The target was methylated-DNA--protein-cysteine methyltransferase from Halomonas, a DNA repair protein. Its binding site combined short helical stretches, an acidic loop and the hydrophobic end of the chain.

Target sequence: MSHDTLDYYRPPDADALGLVLIRASAEGVTEIDFVDAETEPARPGPLTELAREQLAEYFAGSRRDFDLPLAPQGTDFQRRVWEALAGIPFGETRNYAELAEQLGSKGGQRAVGAANGRNPIAIVVPCHRVIGSDGRMTGYAGGIGRKRWLLAFEAGEVPMLLG

The binder was a 92-residue minibinder that met this site with two helices.

Starting sequence: MSLPELRRRLRELLEELKHVREELGRVIERQIDLLPELMRVEREGGEGERRRMREERARRGAELMREAEPIRREIRALARQIEEVREAMLRA

The two are predicted to dock like this:
């Protein structure tokens, strides 16, 4: 665990997004998170290098799906939610009630929202693609500004901002 | 400046950066508010309606980019100050 690899990726709009931290274990990517600064020295490895490459392709517009081994830690329910999130296509959104029904947990949208908010692997597990039924942007670990940025990007709005 | 003072300064700068980034996010959000109508017009609208919508979107986009620019400048200034404090902490 403490000997895992980590690296940083600088996205095209670092003003809005800051940096992206990537952690991986022998089993897979364990964390992708937004950070404001490099707080520990990079220790890159094959999986962090692959994730950086795929993130660069995603932000360049040439990748819409990720092909990375993932090893997120969580309860069985959390992992089922995160797997369901991975099924939401680039440029689409779902609301929490729809996702809860998909998981066989009708009426469980609060629990789904909590699991969505605890997603350890931003972007690749696309928790930013889940919004409230009224269109409200709620609950995002990287902050609402980053969620809005990612949604605008996936809708084709942000290429003018990437310079 | 002492190491404890540098740590306090760093925390202050990071908190300010968080708030200014949230402000930028709200500006960016206003661009998204047109997406449903834009998507409908691109699919279903006539050529004239599509042209008018694209022109309006471009005009609003330019206005929002101008609104964002001072916020972006503030973010970049904070990032420079954060880096200066981190460098000073390494020397301390």
């Amino acid at each position: 665990m403490s000997h895992d690899t980590l690296d940083y990726y600088r996205p095209p709009d670092a003003d809005a997004l800051g940096l992206v931290l990537i952690r991986a274990s022998a089993e897979g990517v364990t964390e992708i998170d937004f950070v404001d600064a490099e707080t520990e020295p990079a220790r890159p490895g094959p999986l962090t290098e692959l994730a950086r490459e795929q993130l660069a392709e995603y932000f360049a517009g040439s990748r819409r799906d990720f092909d990375l081994p993932l090893a997120p830690q969580g309860t069985d329910f959390q992992r089922r939610v995160w797997e369901a999130l991975a099924g939401i296509p680039f440029g689409e959104t779902r609301n929490y009630a729809e996702l809860a029904e998909q998981l066989g947990s009708k009426g469980g949208q609060r629990a789904v929202g909590a699991a969505n908010g605890r997603n350890p692997i931003a972007i690749v597990v696309p928790c930013h693609r889940v919004i409230g039924s009224d269109g409200r942007m709620t609950g995002y670990a990287g902050g609402i500004g980053r969620k809005r940025w990612l949604l605008a990007f996936e809708a084709g709005e942000v290429p003018m901002l990437l310079g | 400046m002492s190491l404890p003072e540098l740590r306090r300064r760093l925390r202050e700068l990071l908190e300010e950066l968080k708030h200014v980034r949230e402000e930028l996010g709200r500006v960016i959000e206003r661009q998204i508010d047109l997406l449903p109508e834009l998507m409908r017009v691109e699919r279903e609208g006539g050529e004239g309606e599509r042209r008018r919508m694209r022109e309006e979107r471009a005009r609003r986009g330019a206005e929002l980019m101008r609104e964002a620019e001072p916020i972006r400048r503030e973010i970049r200034a904070l990032a420079r100050q954060i880096e200066e404090v981190r460098e000073a902490m390494l020397r301390a």

All structures and effects on binding described here came from computational prediction, not from laboratory measurement. Each trial made one mutation in the running best binder, and only improvements were carried forward.

Once E29Q was made in trial 1, the binder was predicted to grip the target about as tightly as the starting design, which remained the running best. On helix 1, E29 had formed a salt bridge with target R148. Glutamine stayed against that arginine and hydrogen-bonded to it, apparently a fair exchange in this setting.

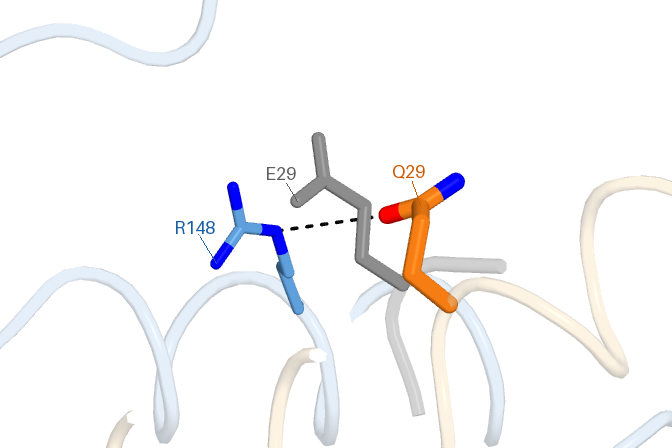
E29Q beside target R148, with the old side chain gray, the new one orange and target residues blue. Each close-up shows one of several predicted models, with close polar atoms joined by dashes; the description keeps to bonds found in a majority of the models.

With R57Y in trial 2, predicted binding went up, and the mutation was kept. The helix 2 arginine had made a salt bridge with target E157, whereas tyrosine only grazed target M160. An aromatic ring may suit that hydrophobic neighbor, but so light a contact did not explain the gain.

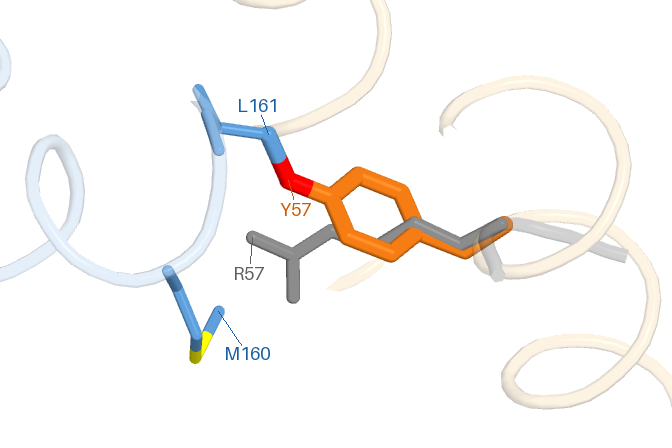
R57Y with target M160 and L161.

In trial 3, L17P rendered the modelled binder far less sticky. Binder L17 had rested against target D36, and the proline variant could not be placed reliably. Proline lacks the backbone hydrogen that a helix relies on, so it probably disrupted helix 1.

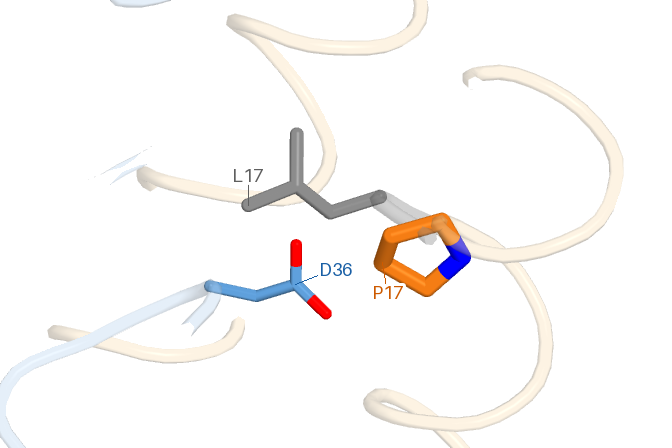
L17P near target D36.

Once Y57D was made in trial 4, the expected grip was far looser than that of the running best. Tyrosine had brushed target M160, while aspartate left the binding arrangement uncertain. Unlike arginine or tyrosine, it brought a negative charge that target E157 may have repelled.

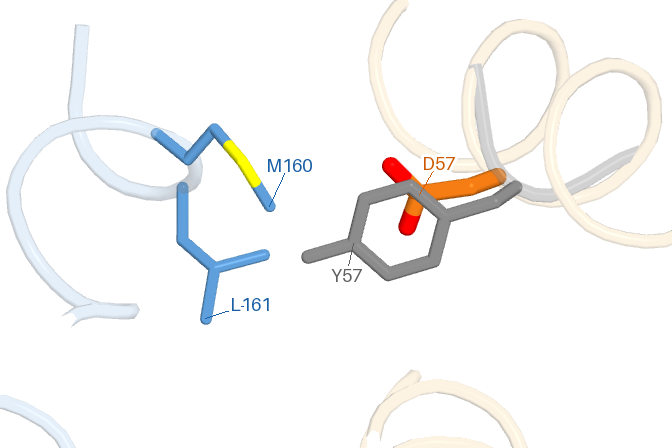
Y57D with target M160 and L161.

Predicted binding fell sharply with R21L in trial 5. From helix 1, R21 had hydrogen-bonded to the backbone of target A14 and D15, lain against A16 and G18, and formed a salt bridge with D36. Leucine could supply none of the polar bonds and gave no dependable placement, suggesting that they outweighed any repulsion from nearby target R146.

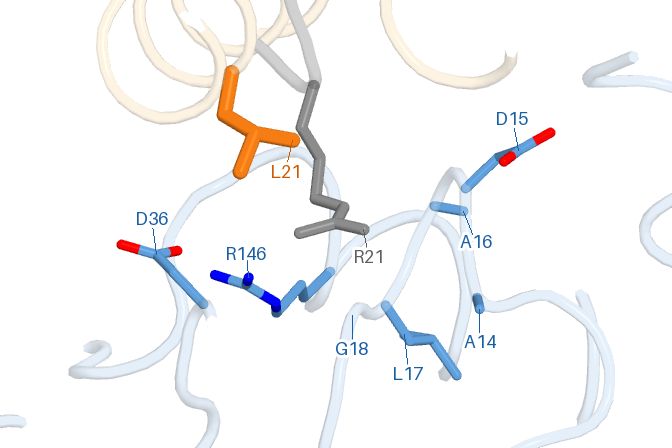
R21L among target A14, D15, A16, G18, D36 and R146.

R72L, in trial 6, made the binder far less sticky in the prediction. This helix 2 arginine had formed salt bridges with target D13 and D15. No trustworthy complex emerged with leucine, probably because a hydrophobic side chain could not satisfy those acids.

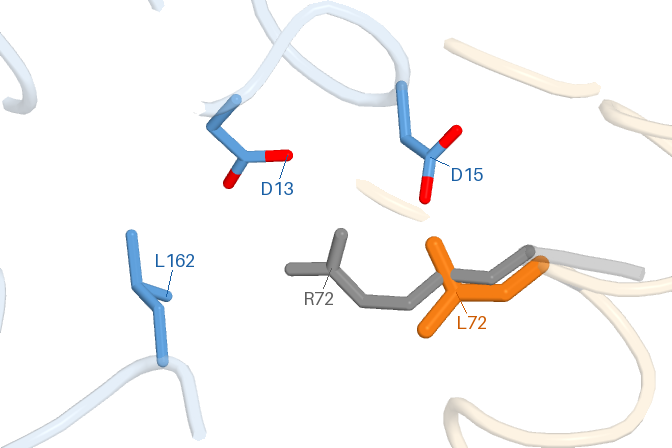
R72L with target D13, D15 and L162.

After I28T in trial 7, the binder was predicted to hold on more loosely. I28, on helix 1, had lightly touched target D13, A16 and W149, while threonine sat against target L161. The smaller, more polar side chain may have covered this partly hydrophobic patch less well.

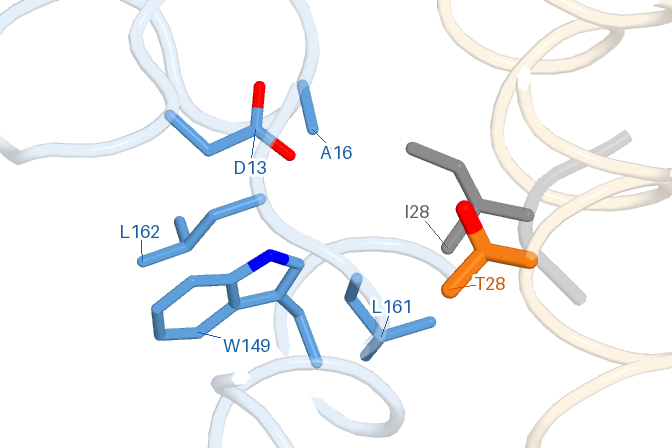
I28T among target D13, A16, W149 and L161.

For G61H in trial 8, computed binding rose, giving a new running best. Glycine had made no lasting target contact from helix 2, but histidine reached the backbone of target M160 with a hydrogen bond. Replacing a flexible glycine may also have steadied the helix.

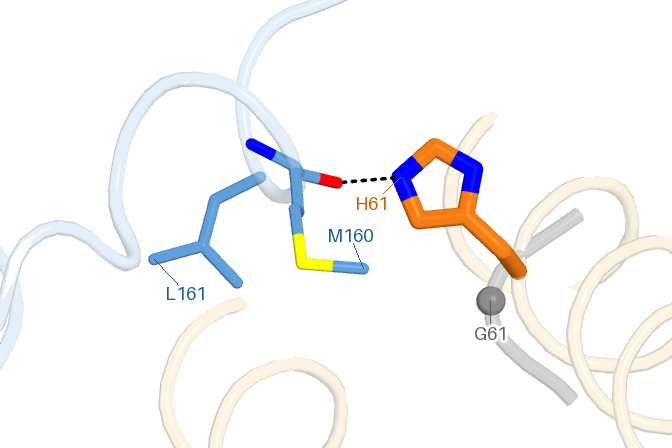
G61H beside target M160 and L161.

In trial 9, L14F left the modelled binder much less sticky. L14, on helix 1, had leaned on T39 in the target's acidic loop. With phenylalanine the binder's position was unresolved, perhaps because the ring was too bulky for that space.

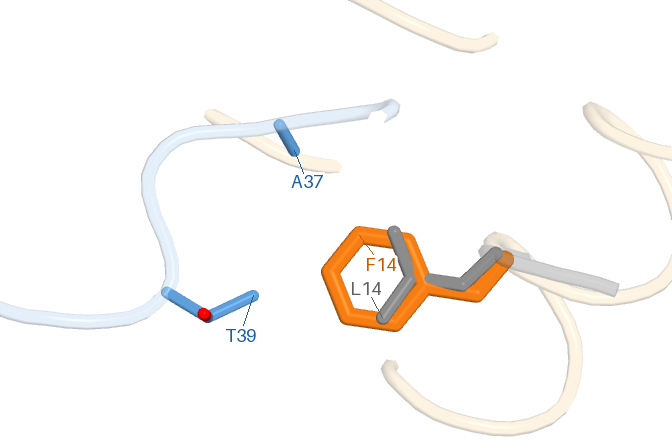
L14F with target A37 and T39.

Once L14E was made in trial 10, the predicted grip was far looser. Glutamate found no steady partner in place of target T39, and the binder shifted, possibly repelled by the acidic loop. Binder R21 lost its hydrogen bond to the target D36 backbone, binder D33 its salt bridge to target R148, and binder Y57 its contact with target M160. Binder R86 now touched target T39, but binder R26 approached the like charge of target R148.

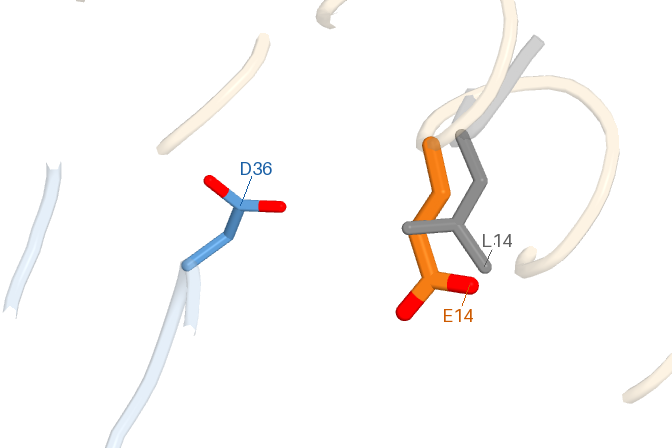
L14E near target D36.

Computed binding dropped steeply with I32E in trial 11. The helix 1 isoleucine had nestled against target R148, A152 and L161. Glutamate yielded no reliable complex, suggesting that burying a charge there cost more than pairing with the arginine could repay.

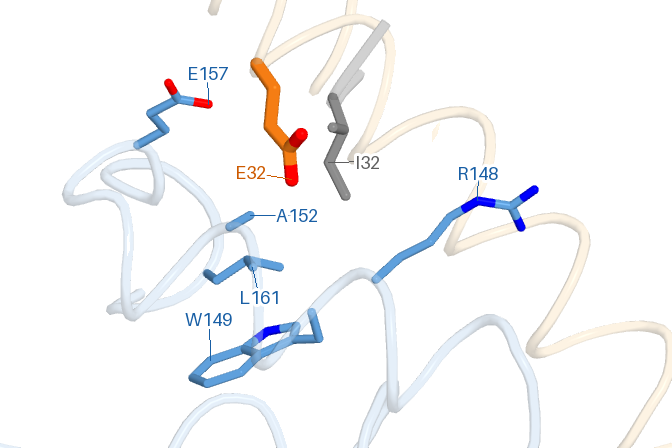
I32E among target R148, A152 and L161.

I32Y, in trial 12, rendered the binder far less sticky in the model. Tyrosine kept target R148 and A152 as neighbors but exchanged L161 for L151. Binder H61 and M65 gained contacts with target L161 and L162, respectively. However, binder L14 left target T39, and binder R21 lost target A16 and its hydrogen bond to the D36 backbone. The larger ring may have disturbed the seating of helix 1.

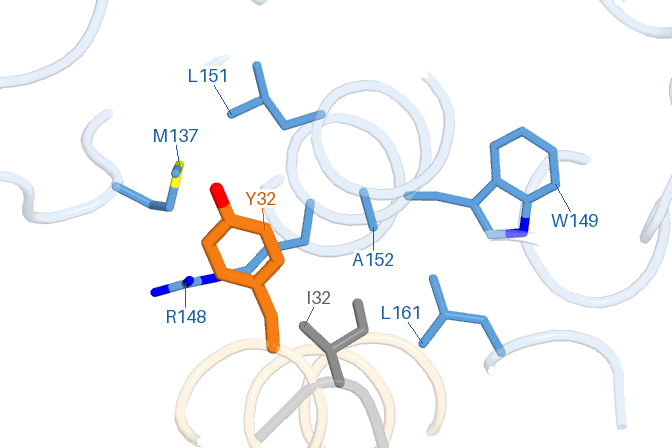
I32Y among target R148, L151, A152 and L161.

With I28H in place in trial 13, the binder was expected to grip far more loosely. Isoleucine had only skimmed target D13, A16 and W149, yet the histidine variant had no convincing placement. Together with the threonine result, this suggested a preference for an aliphatic side chain.

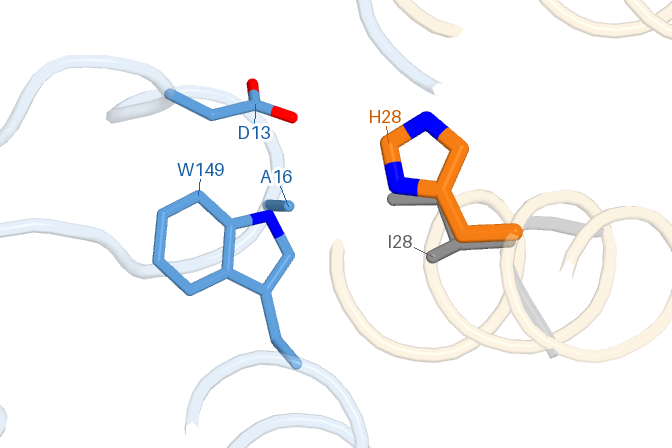
I28H with target D13, A16 and W149.

Predicted binding went far down with L14Y in trial 14. Where leucine had met target T39, tyrosine left the binding geometry in doubt. As with phenylalanine, crowding was a plausible cause.

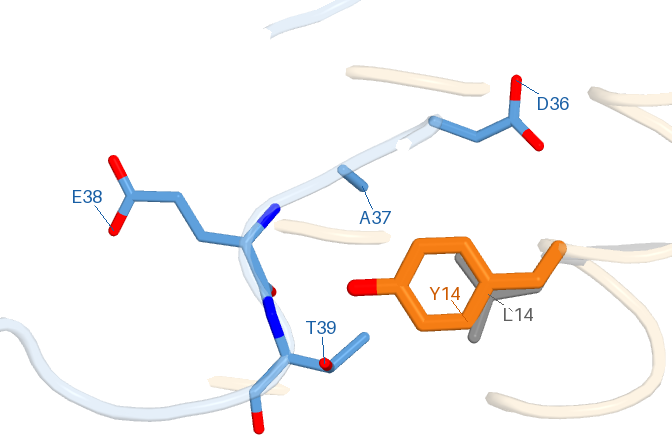
L14Y beside target D36, A37, E38 and T39.

In trial 15, L14V made the modelled binder stickier and was carried forward. Valine only lightly touched target D36, A37 and T39, but binder L10, K18 and E29 gained contacts with target T39, D36 and G145, respectively. Binder H61 lost its hydrogen bond to target M160. A smaller nonpolar residue may have let helix 1 settle against the loop, as neither the rings nor glutamate could.

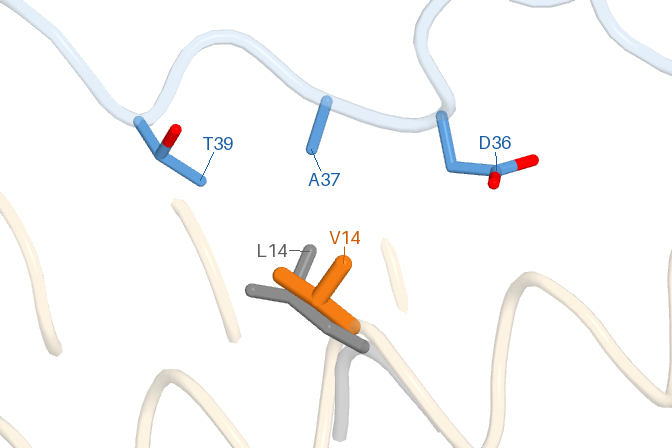
L14V beside target D36, A37 and T39.

Once E29Q was made on this new running best in trial 16, the predicted grip loosened. Glutamate had lain against target G145 and R148, while glutamine kept only R148 and hydrogen-bonded to it. Binder R21 gained contact with target D15, and binder H61 regained its bond to target M160, so the contacts did not clearly explain the decline. The same mutation had been neutral earlier, suggesting that its effect depended on the surrounding design.

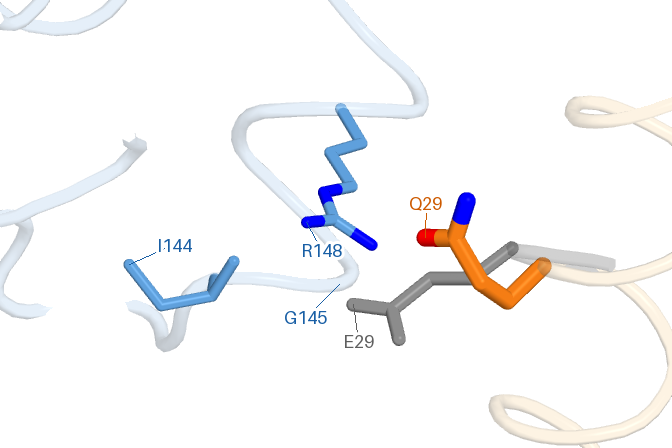
E29Q with target I144, G145 and R148.

Computed binding stayed about level with L90A in trial 17, and the mutation was not kept. Neither residue made steady contact with the target from this end of helix 2. A new hydrogen bond from binder E29 to the target G145 backbone brought no evident benefit.

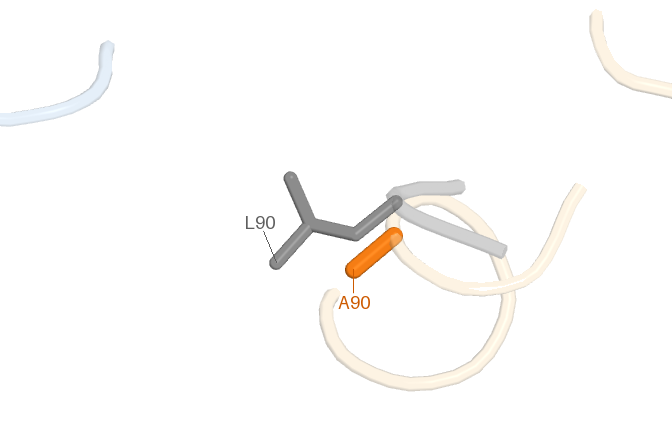
L90A, with no target residue close enough to be drawn.

In trial 18, P36H rendered the binder stickier in the prediction and was kept. Proline had no steady target partner, whereas histidine hydrogen-bonded to target E157. Binder I28 also settled against target W149, although binder M39 lost contact with target M160. Both the new bond and the removal of a proline from helix 1 may have helped.

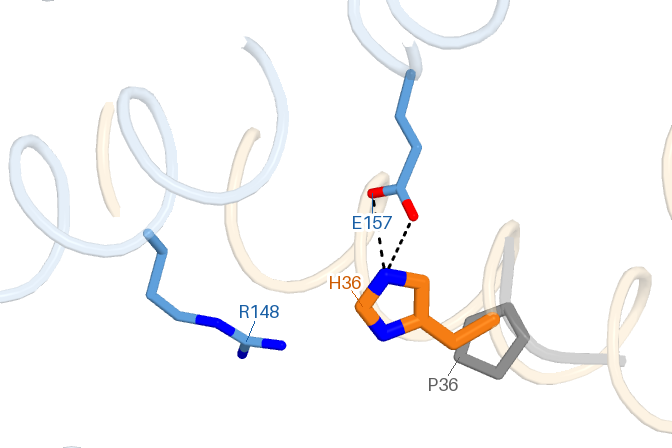
P36H with target R148 and E157.

The overall best design was L14V+P36H+R57Y+G61H. It was predicted to bind far better than the start, with a confidently modelled interface.

Final sequence: MSLPELRRRLRELVEELKHVREELGRVIERQIDLLHELMRVEREGGEGERRRMREEYARRHAELMREAEPIRREIRALARQIEEVREAMLRA

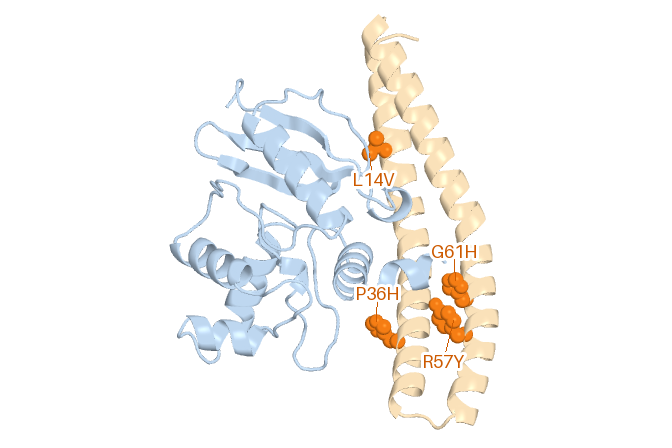
The final complex, with the target pale blue, the binder pale orange and the side chains of L14V+P36H+R57Y+G61H as orange spheres.

The predictions favored binder arginines facing the target's acids: R21 at target D36 and the backbone of A14 and D15, and R72 at target D13 and D15. Leucine at either position was very costly. They also favored aliphatic side chains of modest size along helix 1, with valine at binder position 14 beside the acidic loop, I28 against target A16 and W149, and I32 against target R148, A152 and L161.

Near the end of the target chain, the predictions favored rings able to form hydrogen bonds. In the final model, binder H36 bonded to target E157, binder Y57 to the target M160 backbone, and binder H61 to the backbone of target M160 and L161. Glutamate was the safer choice at binder position 29, beside target R148. The binder changes to avoid were proline at 17, acids at 14, 32 or 57, large aromatics at 14 or 32, and polar replacements at 28.